Side-chain swaps in a nanobody against RPABC1

The target was RPABC1, a subunit shared by RNA polymerases I, II and III. Its site combined strands, helices and loops, with both hydrophobic and polar side chains.

Target sequence: MDDEAETYKLWRIRKTVLQMCHDRGYLVSQDELDQSLEQFKGVFGDKPSEGKPARSQLIVMVAHNDDPTDTLIVQFPDNPKIGVDPIKGFFKKMQGDAKNARIPHSILVVQIGLTPAARELIGELQNKKFSFEVFLESELLINITEHHLVPKHVILTPEEKQELLNR

Starting nanobody: QVQLVETGGGLVQAGGSLRLSCAASGNTSNILLMGWFRQAPGKQRELVAAIQSTGFTTYADSVKGRFTISRDNTKGSVYLQMNSLKPEDTAVYYCAAFGFDSLDYLNQYWGRGTQVTVSS

Modelled complex:
């Protein structure tokens, strides 16, 4: 995929994620929600093959309007397929400690998917009541705010799986 | 390694203003997001404001319109202008920085904090 097509894709994906965060009650500025492709290029660049942007630069951190301790972080890992070590890193951040903020909600936007070991680890983490969501880039190119479908690549807790099946 | 040092805290009367500064040093090239968190006695640390290297900003609802975060990307410094201060803003304010290491771990770096006290 050439730089022009990749830049357009990254802009669309980030715009969709920001809209999703806003729809969930997280404080996202109108300027960011309404960011044009040209504004995106001015801020992030238009040469992703040269790391302008690197996917990691697309990070989002927002707080819920009702509760500023309810922090959501959206990450765009540079690795196309996410293994165990990045998942462990995300989990460490969610736990917090006496000196570090707890980050209770995470969204991962992945290019290809998860390794089998990473998928298994996320399943094991369900017992600790931390919230992950995983989206493929391709899923976010569709305007999911106008669809009733749940992304099929999201790793669900046992409770979420049961609720989905009961629909 | 990233080191963060906060300055600018103090005692101020309600309605007053303070400007917090956070100086960053060390390997700051991988810092993607910086911000301010605060913690009052008996409460959990909460996000106040954050700014990405791109200039995108986020604010807690309780400070929106009163506080402004800004960043000097060349120095890696971040600032919090706090106007129309209220007693409820009394807290220790912590500077934070977030970045990925070469193993895709998201690292948090924190300052020691600066006390802000707003008297009624």
């Amino acid at each position: 995929m050439d730089d022009e097509a990749e830049t357009y894709k990254l802009w669309r994906i980030r715009k969709t994620v920001l809209q999703m965060c806003h729809d969930r009650g997280y404080l996202v500025s109108q300027d960011e929600l309404d960011q044009s492709l040209e504004q995106f290029k001015g801020v992030f660049g238009d040469k992703p093959s040269e790391g302008k942007p690197a996917r990691s630069q697309l990070i989002v951190m927002v707080a819920h309007n009702d509760d500023p301790t309810d922090t959501l972080i959206v990450q765009f890992p540079d690795n196309p397929k996410i293994g165990v070590d990045p998942i462990k890193g995300f989990f460490k951040k969610m736990q917090g400690d006496a000196k570090n903020a707890r980050i209770p909600h995470s969204i991962l936007v992945v290019q290809i998917g998860l390794t089998p070991a990473a998928r298994e680890l996320i399943g094991e983490l369900q017992n600790k009541k931390f919230s992950f969501e995983v989206f493929l880039e391709s899923e976010l190119l569709i305007n999911i705010t106008e669809h009733h479908l749940v992304p099929k690549h999201v790793i669900l807790t046992p409770e979420e799986k049961q609720e989905l099946l009961n629909r | 390694q990233v080191q963060l040092v906060e300055t600018g805290g103090g005692l101020v009367q309600a309605g007053g203003s303070l400007r917090l500064s956070c100086a960053a040093s060390g390997n700051t090239s991988n810092i993607l997001l910086m911000g301010w968190f605060r913690q009052a006695p008996g409460k959990q640390r909460e996000l106040v404001a954050a700014i990405q290297s791109t200039g995108f900003t986020t604010y807690a609802d309780s400070v929106k319109g009163r506080f402004t975060i800004s960043r000097d990307n060349t120095k890696g410094s971040v600032y919090l202008q706090m106007n129309s201060l209220k007693p409820e803003d009394t807290a220790v304010y912590y500077c934070a920085a977030f970045g990925f290491d070469s193993l895709d771990y998201l690292n948090q770096y924190w300052g020691r904090g600066t006390q802000v006290t707003v008297s009624s």

Residues were numbered sequentially along each chain, without an antibody scheme. All structures and binding effects were computed, not measured. Each design applied swaps to the best binder so far, the incumbent, and was compared with it.

The first design combined Thr58Asn and Phe100Tyr. Binder Thr58 had touched target Val62 and hydrogen-bonded to the Met61 backbone, while binder Phe100 lay against target Ser56 and Gln75. The design was predicted to bind better and became the incumbent. Asn58 now bonded to the target's Ser29 backbone, and Tyr100 to its Gln75. Either polar group could have helped.

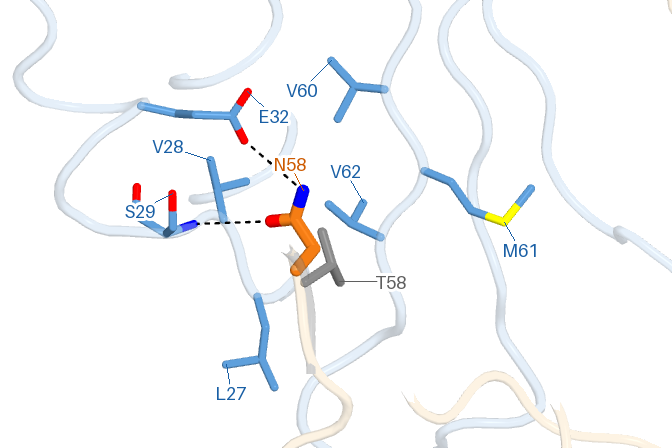
Thr58Asn, with the old side chain gray, the new one orange, and target residues including Ser29, Met61 and Val62 blue. These views use one predicted model apiece and draw its polar contacts as dashes; some don't hold up in repeat predictions, and the text doesn't count them.

Next came Phe56Leu, Phe98Ile and Asn107Ser. Phe56 had contacted target Glu32, Val43 and Phe44, Phe98 had met target Met61 and Ile103, and Asn107 had hydrogen-bonded to target Lys93. Predicted affinity fell. The smaller residues lost the Glu32 and Ile103 contacts and the Lys93 bond, respectively, though no single loss could be blamed.

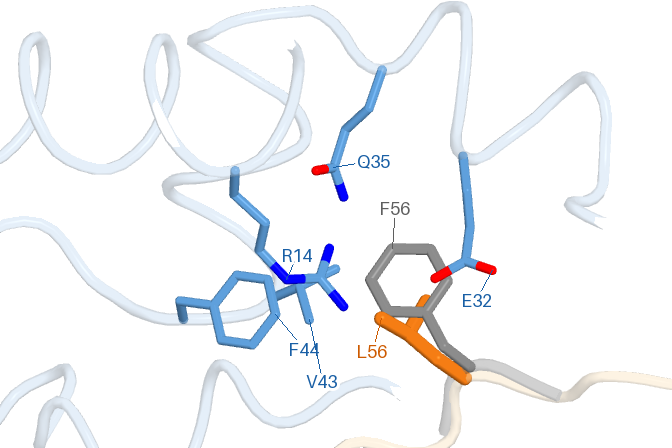
Phe56Leu beside target Glu32, Val43 and Phe44.

Another design carried Gln52Thr, Tyr105Asn and Leu106Ala. On the target, Gln52 had bonded to Arg14 and Glu32, Tyr105 had touched Asp85 and Pro86, and Leu106 had touched Ile59, Gln75 and Phe90. Introducing these swaps lowered predicted affinity. Thr52 only grazed target Ile59, Asn105 had no stable partner, and Ala106 kept just Phe90. Thinner packing was a plausible cause.

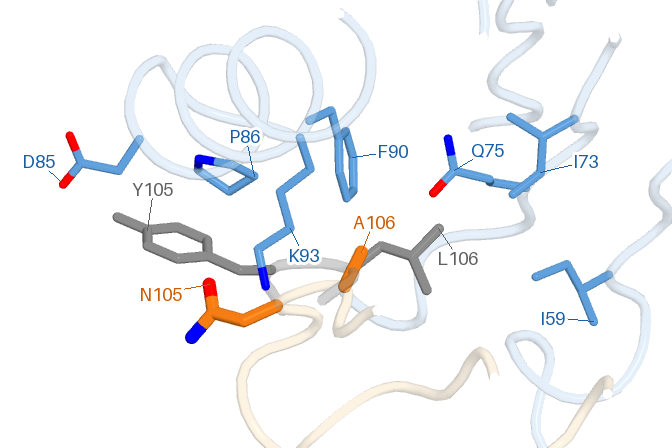
Leu106Ala and Tyr105Asn near target Ile59, Gln75, Pro86 and Phe90.

Phe56Tyr, Phe98Trp and Tyr100Phe exchanged aromatic residues facing the target's Val43 patch, Met61 and Gln75, respectively. For predicted binding, the set was detrimental. Tyr56 added a hydrogen bond to target Gln35, but Trp98 lost target Ile103 and Phe100 could not bond to Gln75. The larger ring at 98 may have fitted poorly, although it was not tested alone.

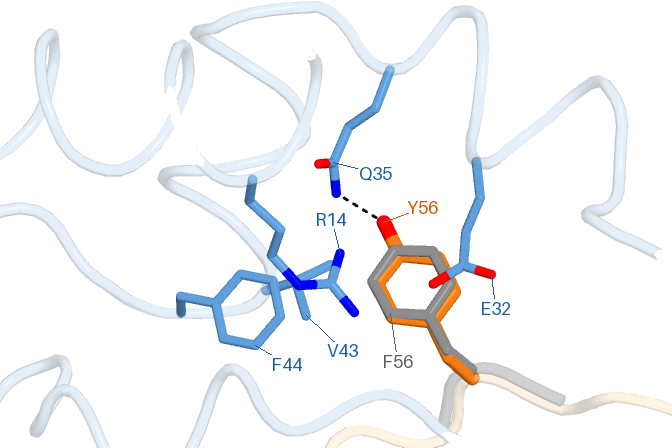
Phe56Tyr with target Glu32, Gln35, Val43 and Phe44.

Tyr100Asn replaced the ring that touched target Ser56 and bonded to Gln75. With this swap, the binder was expected to bind more tightly, and it became the incumbent. Asn100 scarcely reached either partner, while binder Leu106 gained target Ile73 and lost Phe90. The contacts did not explain the gain, but the ring was evidently dispensable.

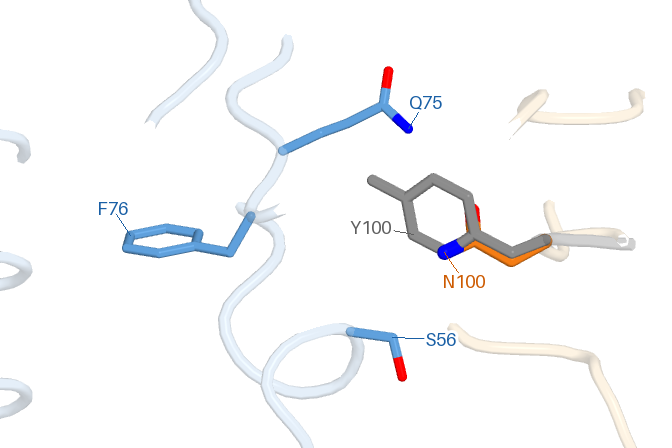
Tyr100Asn near target Ser56 and Gln75.

Leu106Phe enlarged a residue resting on target Ile59, Ile73 and Gln75. In its presence, modelled binding appeared diminished. The ring traded target Ile59 for Phe90 and Ile103, and binder Tyr105 lost a hydrogen bond to the target's Asp85 backbone. The added bulk may have displaced the CDR3 loop.

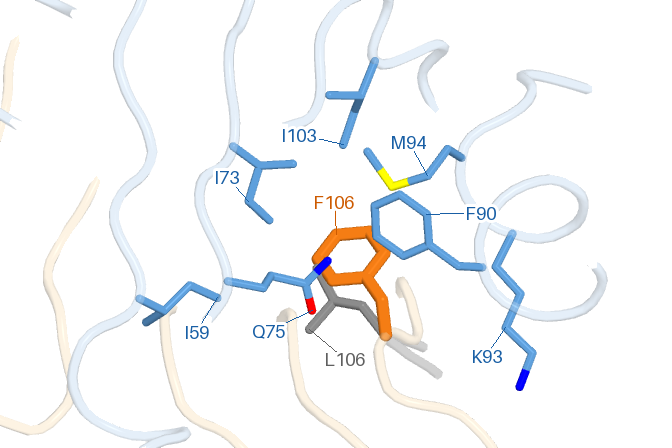
Leu106Phe among target Ile59, Ile73, Phe90 and Ile103.

Gln52Thr, Phe56Pro and Gln108Ser came together. Gln52 had bonded to the target's Ile59 backbone, Phe56 had covered its Val43 patch, and Gln108 had touched its Asn100 and bonded to its Ala101 backbone. This design was predicted to bind better and became the incumbent. Thr52 rested on target Ile59, Pro56 retained Glu32 and Val43, and Ser108 bonded to target Asn100. Binder Phe37 and Arg45 also reached target Ala101. Shorter side chains perhaps allowed closer seating, but their contributions were not separated here.

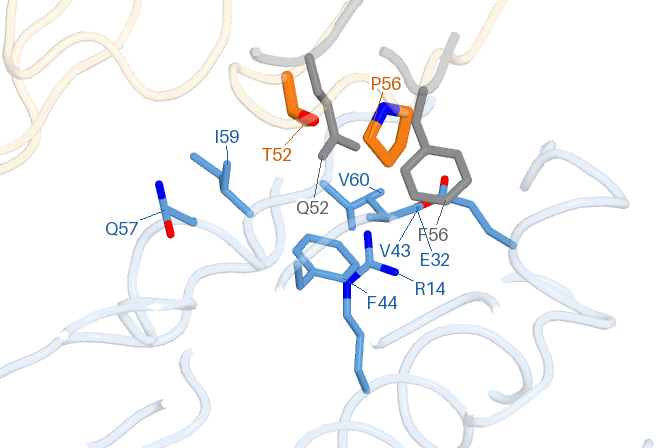
Phe56Pro and Gln52Thr near target Glu32, Val43 and Ile59.

Phe98Gly removed the ring lying on target Met61 and Ile103. Predicted affinity fell sharply. Glycine made no lasting contact, and binder Leu32, Pro56 and Asn58 also lost interactions. The swap probably left a hydrophobic gap and loosened CDR3.

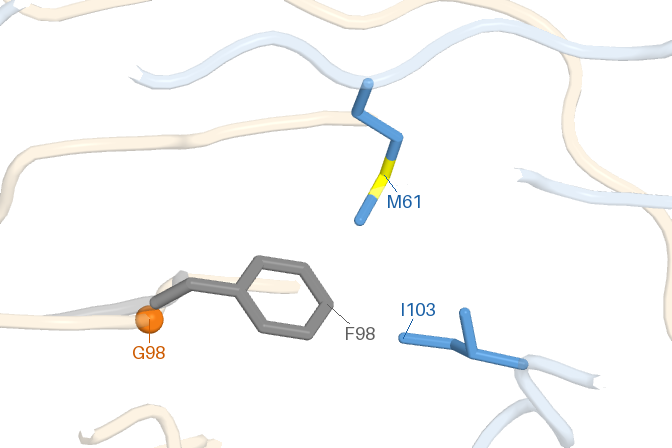
Phe98Gly beside target Met61 and Ile103.

Leu33Arg changed a CDR1 residue nestled against target Ile59 and Met61. Introducing it greatly lowered predicted affinity. No reliable binding pose emerged, so new contacts could not be read. A long, charged side chain was presumably hard to bury on this nonpolar surface.

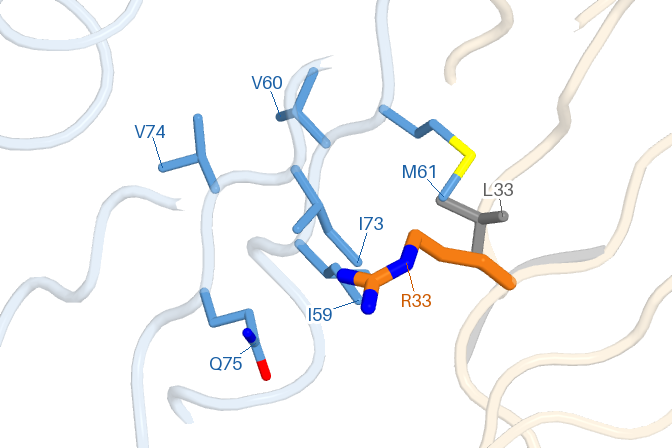
Leu33Arg overlaid on the incumbent's pose, near target Ile59, Met61 and Ile73.

Asp104Tyr replaced an acid that touched target Pro77 and hydrogen-bonded to Asp78 and Asn79, despite sharing the charge of Asp78. For predicted binding, the swap was roughly neutral, and the incumbent stayed. Tyr104 lay against target Gly89 instead. New packing and relief from repulsion may have offset the lost bonds.

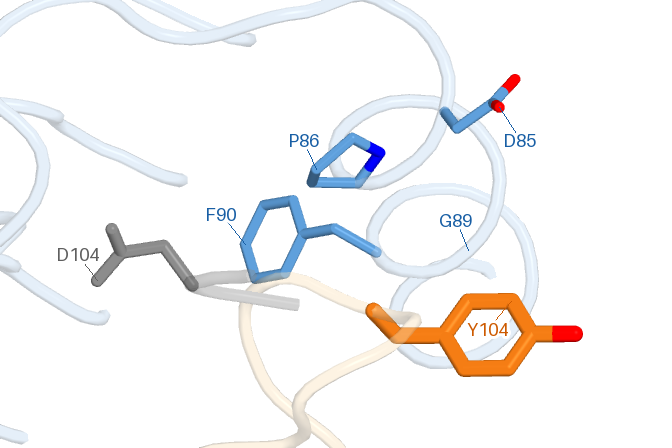
Asp104Tyr near target Pro86, Gly89 and Phe90, with the incumbent overlaid on the new pose.

Thr52Gln restored the original residue where threonine touched target Ile59. The binder was expected to bind about as tightly, and Thr52 was kept. Glutamine bonded to target Arg14, Glu32 and the Ile59 backbone, perhaps only repaying the cost of shedding water. This suggested that the earlier gain owed more to Pro56, Ser108 or both.

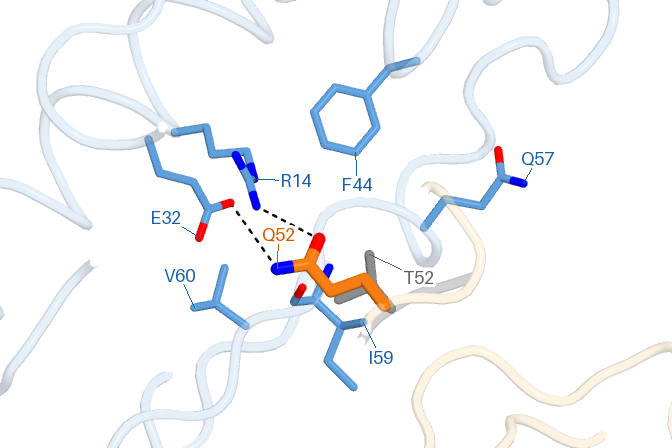
Thr52Gln with target Arg14, Glu32 and Ile59.

Tyr59Glu altered a residue that only brushed target Leu27. In its presence, modelled binding appeared greatly diminished. Glu59 found no stable partner, and neighboring binder Asn58 lost its bonds to target Ser29 and Glu32. Direct contacts explained little, but the tyrosine may have supported CDR2, or the new charge may have been unwelcome.

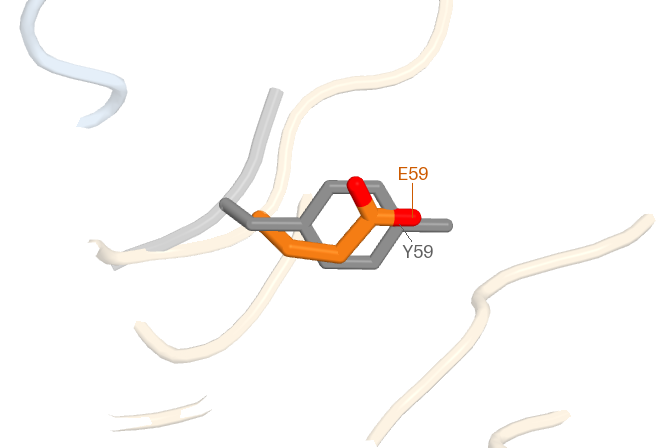
Tyr59Glu, with the incumbent overlaid on the new pose and no target residue close enough to draw.

Asn58Phe was paired with Tyr105Trp. Asn58 had bonded to target Ser29 and Glu32 and touched Val62, while Tyr105 had touched target Gly89. The design was predicted to bind much the same and was not kept. Phe58 covered target Leu27, Val62 and Ala63, and Trp105 met target Pro86 and Phe90. Hydrophobic contact may have compensated for the missing hydrogen bonds.

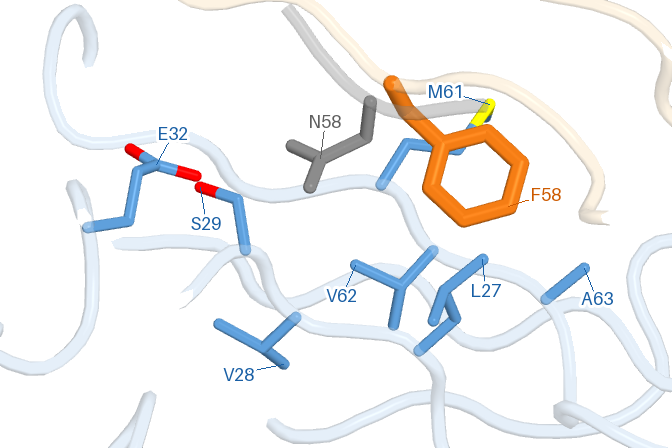
Asn58Phe beside target Leu27, Ser29, Val62 and Ala63.

Asn58Tyr, Phe98His and Asn100Leu changed that same hydrogen-bonding asparagine, the ring on target Met61 and Ile103, and a residue grazing target Ser56. Predicted affinity dropped steeply, and no dependable pose was found. Polar histidine on the hydrophobic patch was a reasonable suspect, though the other swaps could have contributed.

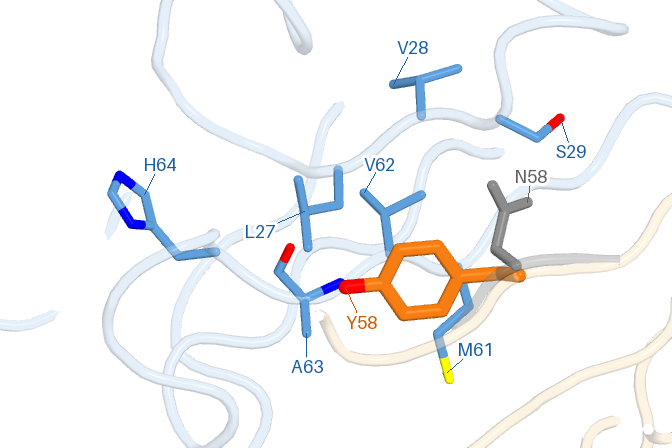
Asn58Tyr overlaid on the incumbent's pose, near target Leu27, Ser29 and Val62.

Pro56Arg came with Ser102Thr. Pro56 had touched target Glu32 and Val43, and Ser102 had skimmed target Asn79. Introducing both left predicted affinity about level, so the incumbent remained. Arg56 formed a salt bridge with target Glu32, and the Thr102 backbone bonded to Asn79. These gains were possibly cancelled as binder Leu32 and Thr54 left target Gln57 and binder Asn58 lost its Ser29 bond.

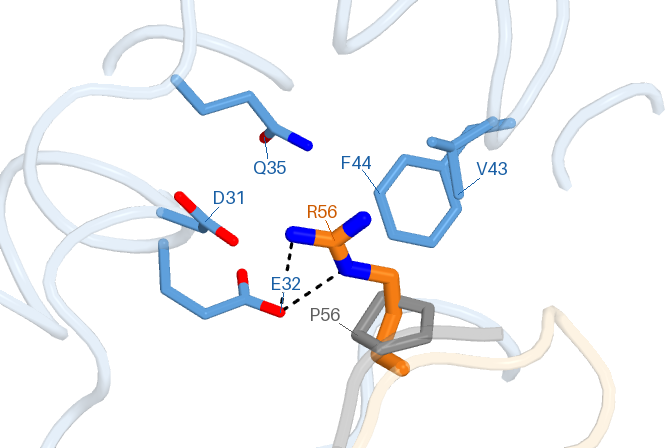
Pro56Arg with target Glu32 and Val43.

Ala50Trp, Thr54Phe and Asn58Trp placed rings in and around CDR2. Ala50 had hardly reached target Met61, Thr54 had touched target Phe44 and Gln57, and Asn58 had bonded to target Ser29 and Glu32. For predicted binding, the set was strongly detrimental. All the rings made contact, and the tryptophans bonded to the target backbone at Met61 and Leu27, but binder Phe37 lost Met61. Their combined bulk may have unseated the binder.

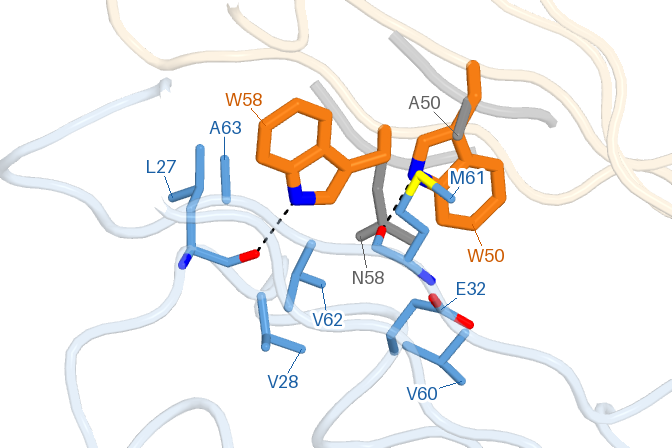
Asn58Trp and Ala50Trp near target Leu27, Met61 and Val62.

Asp104Asn removed the charge from the residue bonded to target Asp78 and Asn79. The binder was expected to bind about as tightly, and Asp104 stayed. Asn104 merely brushed target Asn79. As with tyrosine, losing the repulsion may have balanced losing the bonds.

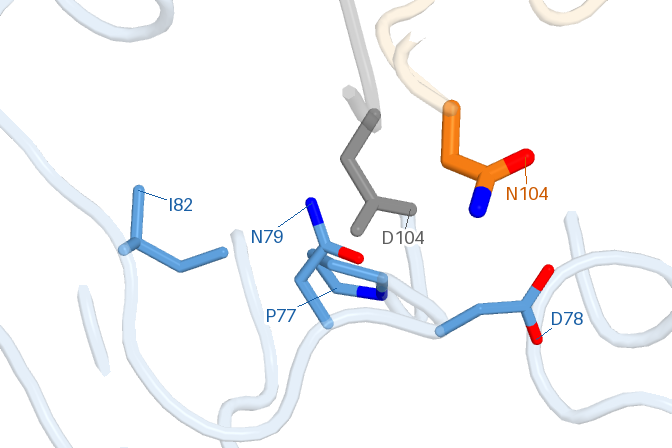
Asp104Asn beside target Pro77, Asp78 and Asn79.

The best design overall carried Gln52Thr, Phe56Pro, Thr58Asn, Phe100Asn and Gln108Ser. It was predicted to bind far better than the starting nanobody, with a confidently modelled interface.

Final sequence: QVQLVETGGGLVQAGGSLRLSCAASGNTSNILLMGWFRQAPGKQRELVAAITSTGPTNYADSVKGRFTISRDNTKGSVYLQMNSLKPEDTAVYYCAAFGNDSLDYLNSYWGRGTQVTVSS

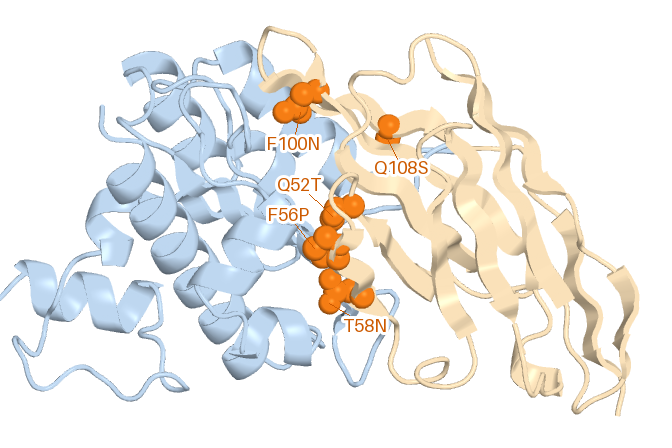
The final complex, with the target pale blue, the binder pale orange and side chains differing from the start as orange spheres.

The predictions favored hydrophobic cover for target Ile59, Met61 and Ile103, supplied by binder Leu33 and Phe98, with framework Phe37 and Leu47 alongside. They also favored leucine at binder 106, tyrosine at 59 and a small polar residue at 100. Pro56 and Asn58 near target Glu32, and Ser108 against target Asn100, belonged to improved combinations, though arginine at 56 and phenylalanine at 58 were tolerated in paired swaps. Binder positions 52 and 104 accepted different chemistry. The changes to avoid were a positive charge at 33, an acid at 59, loss of the ring at 98, extra bulk at 106 and several large rings around CDR2. Added hydrogen bonds alone did not reliably improve predicted binding.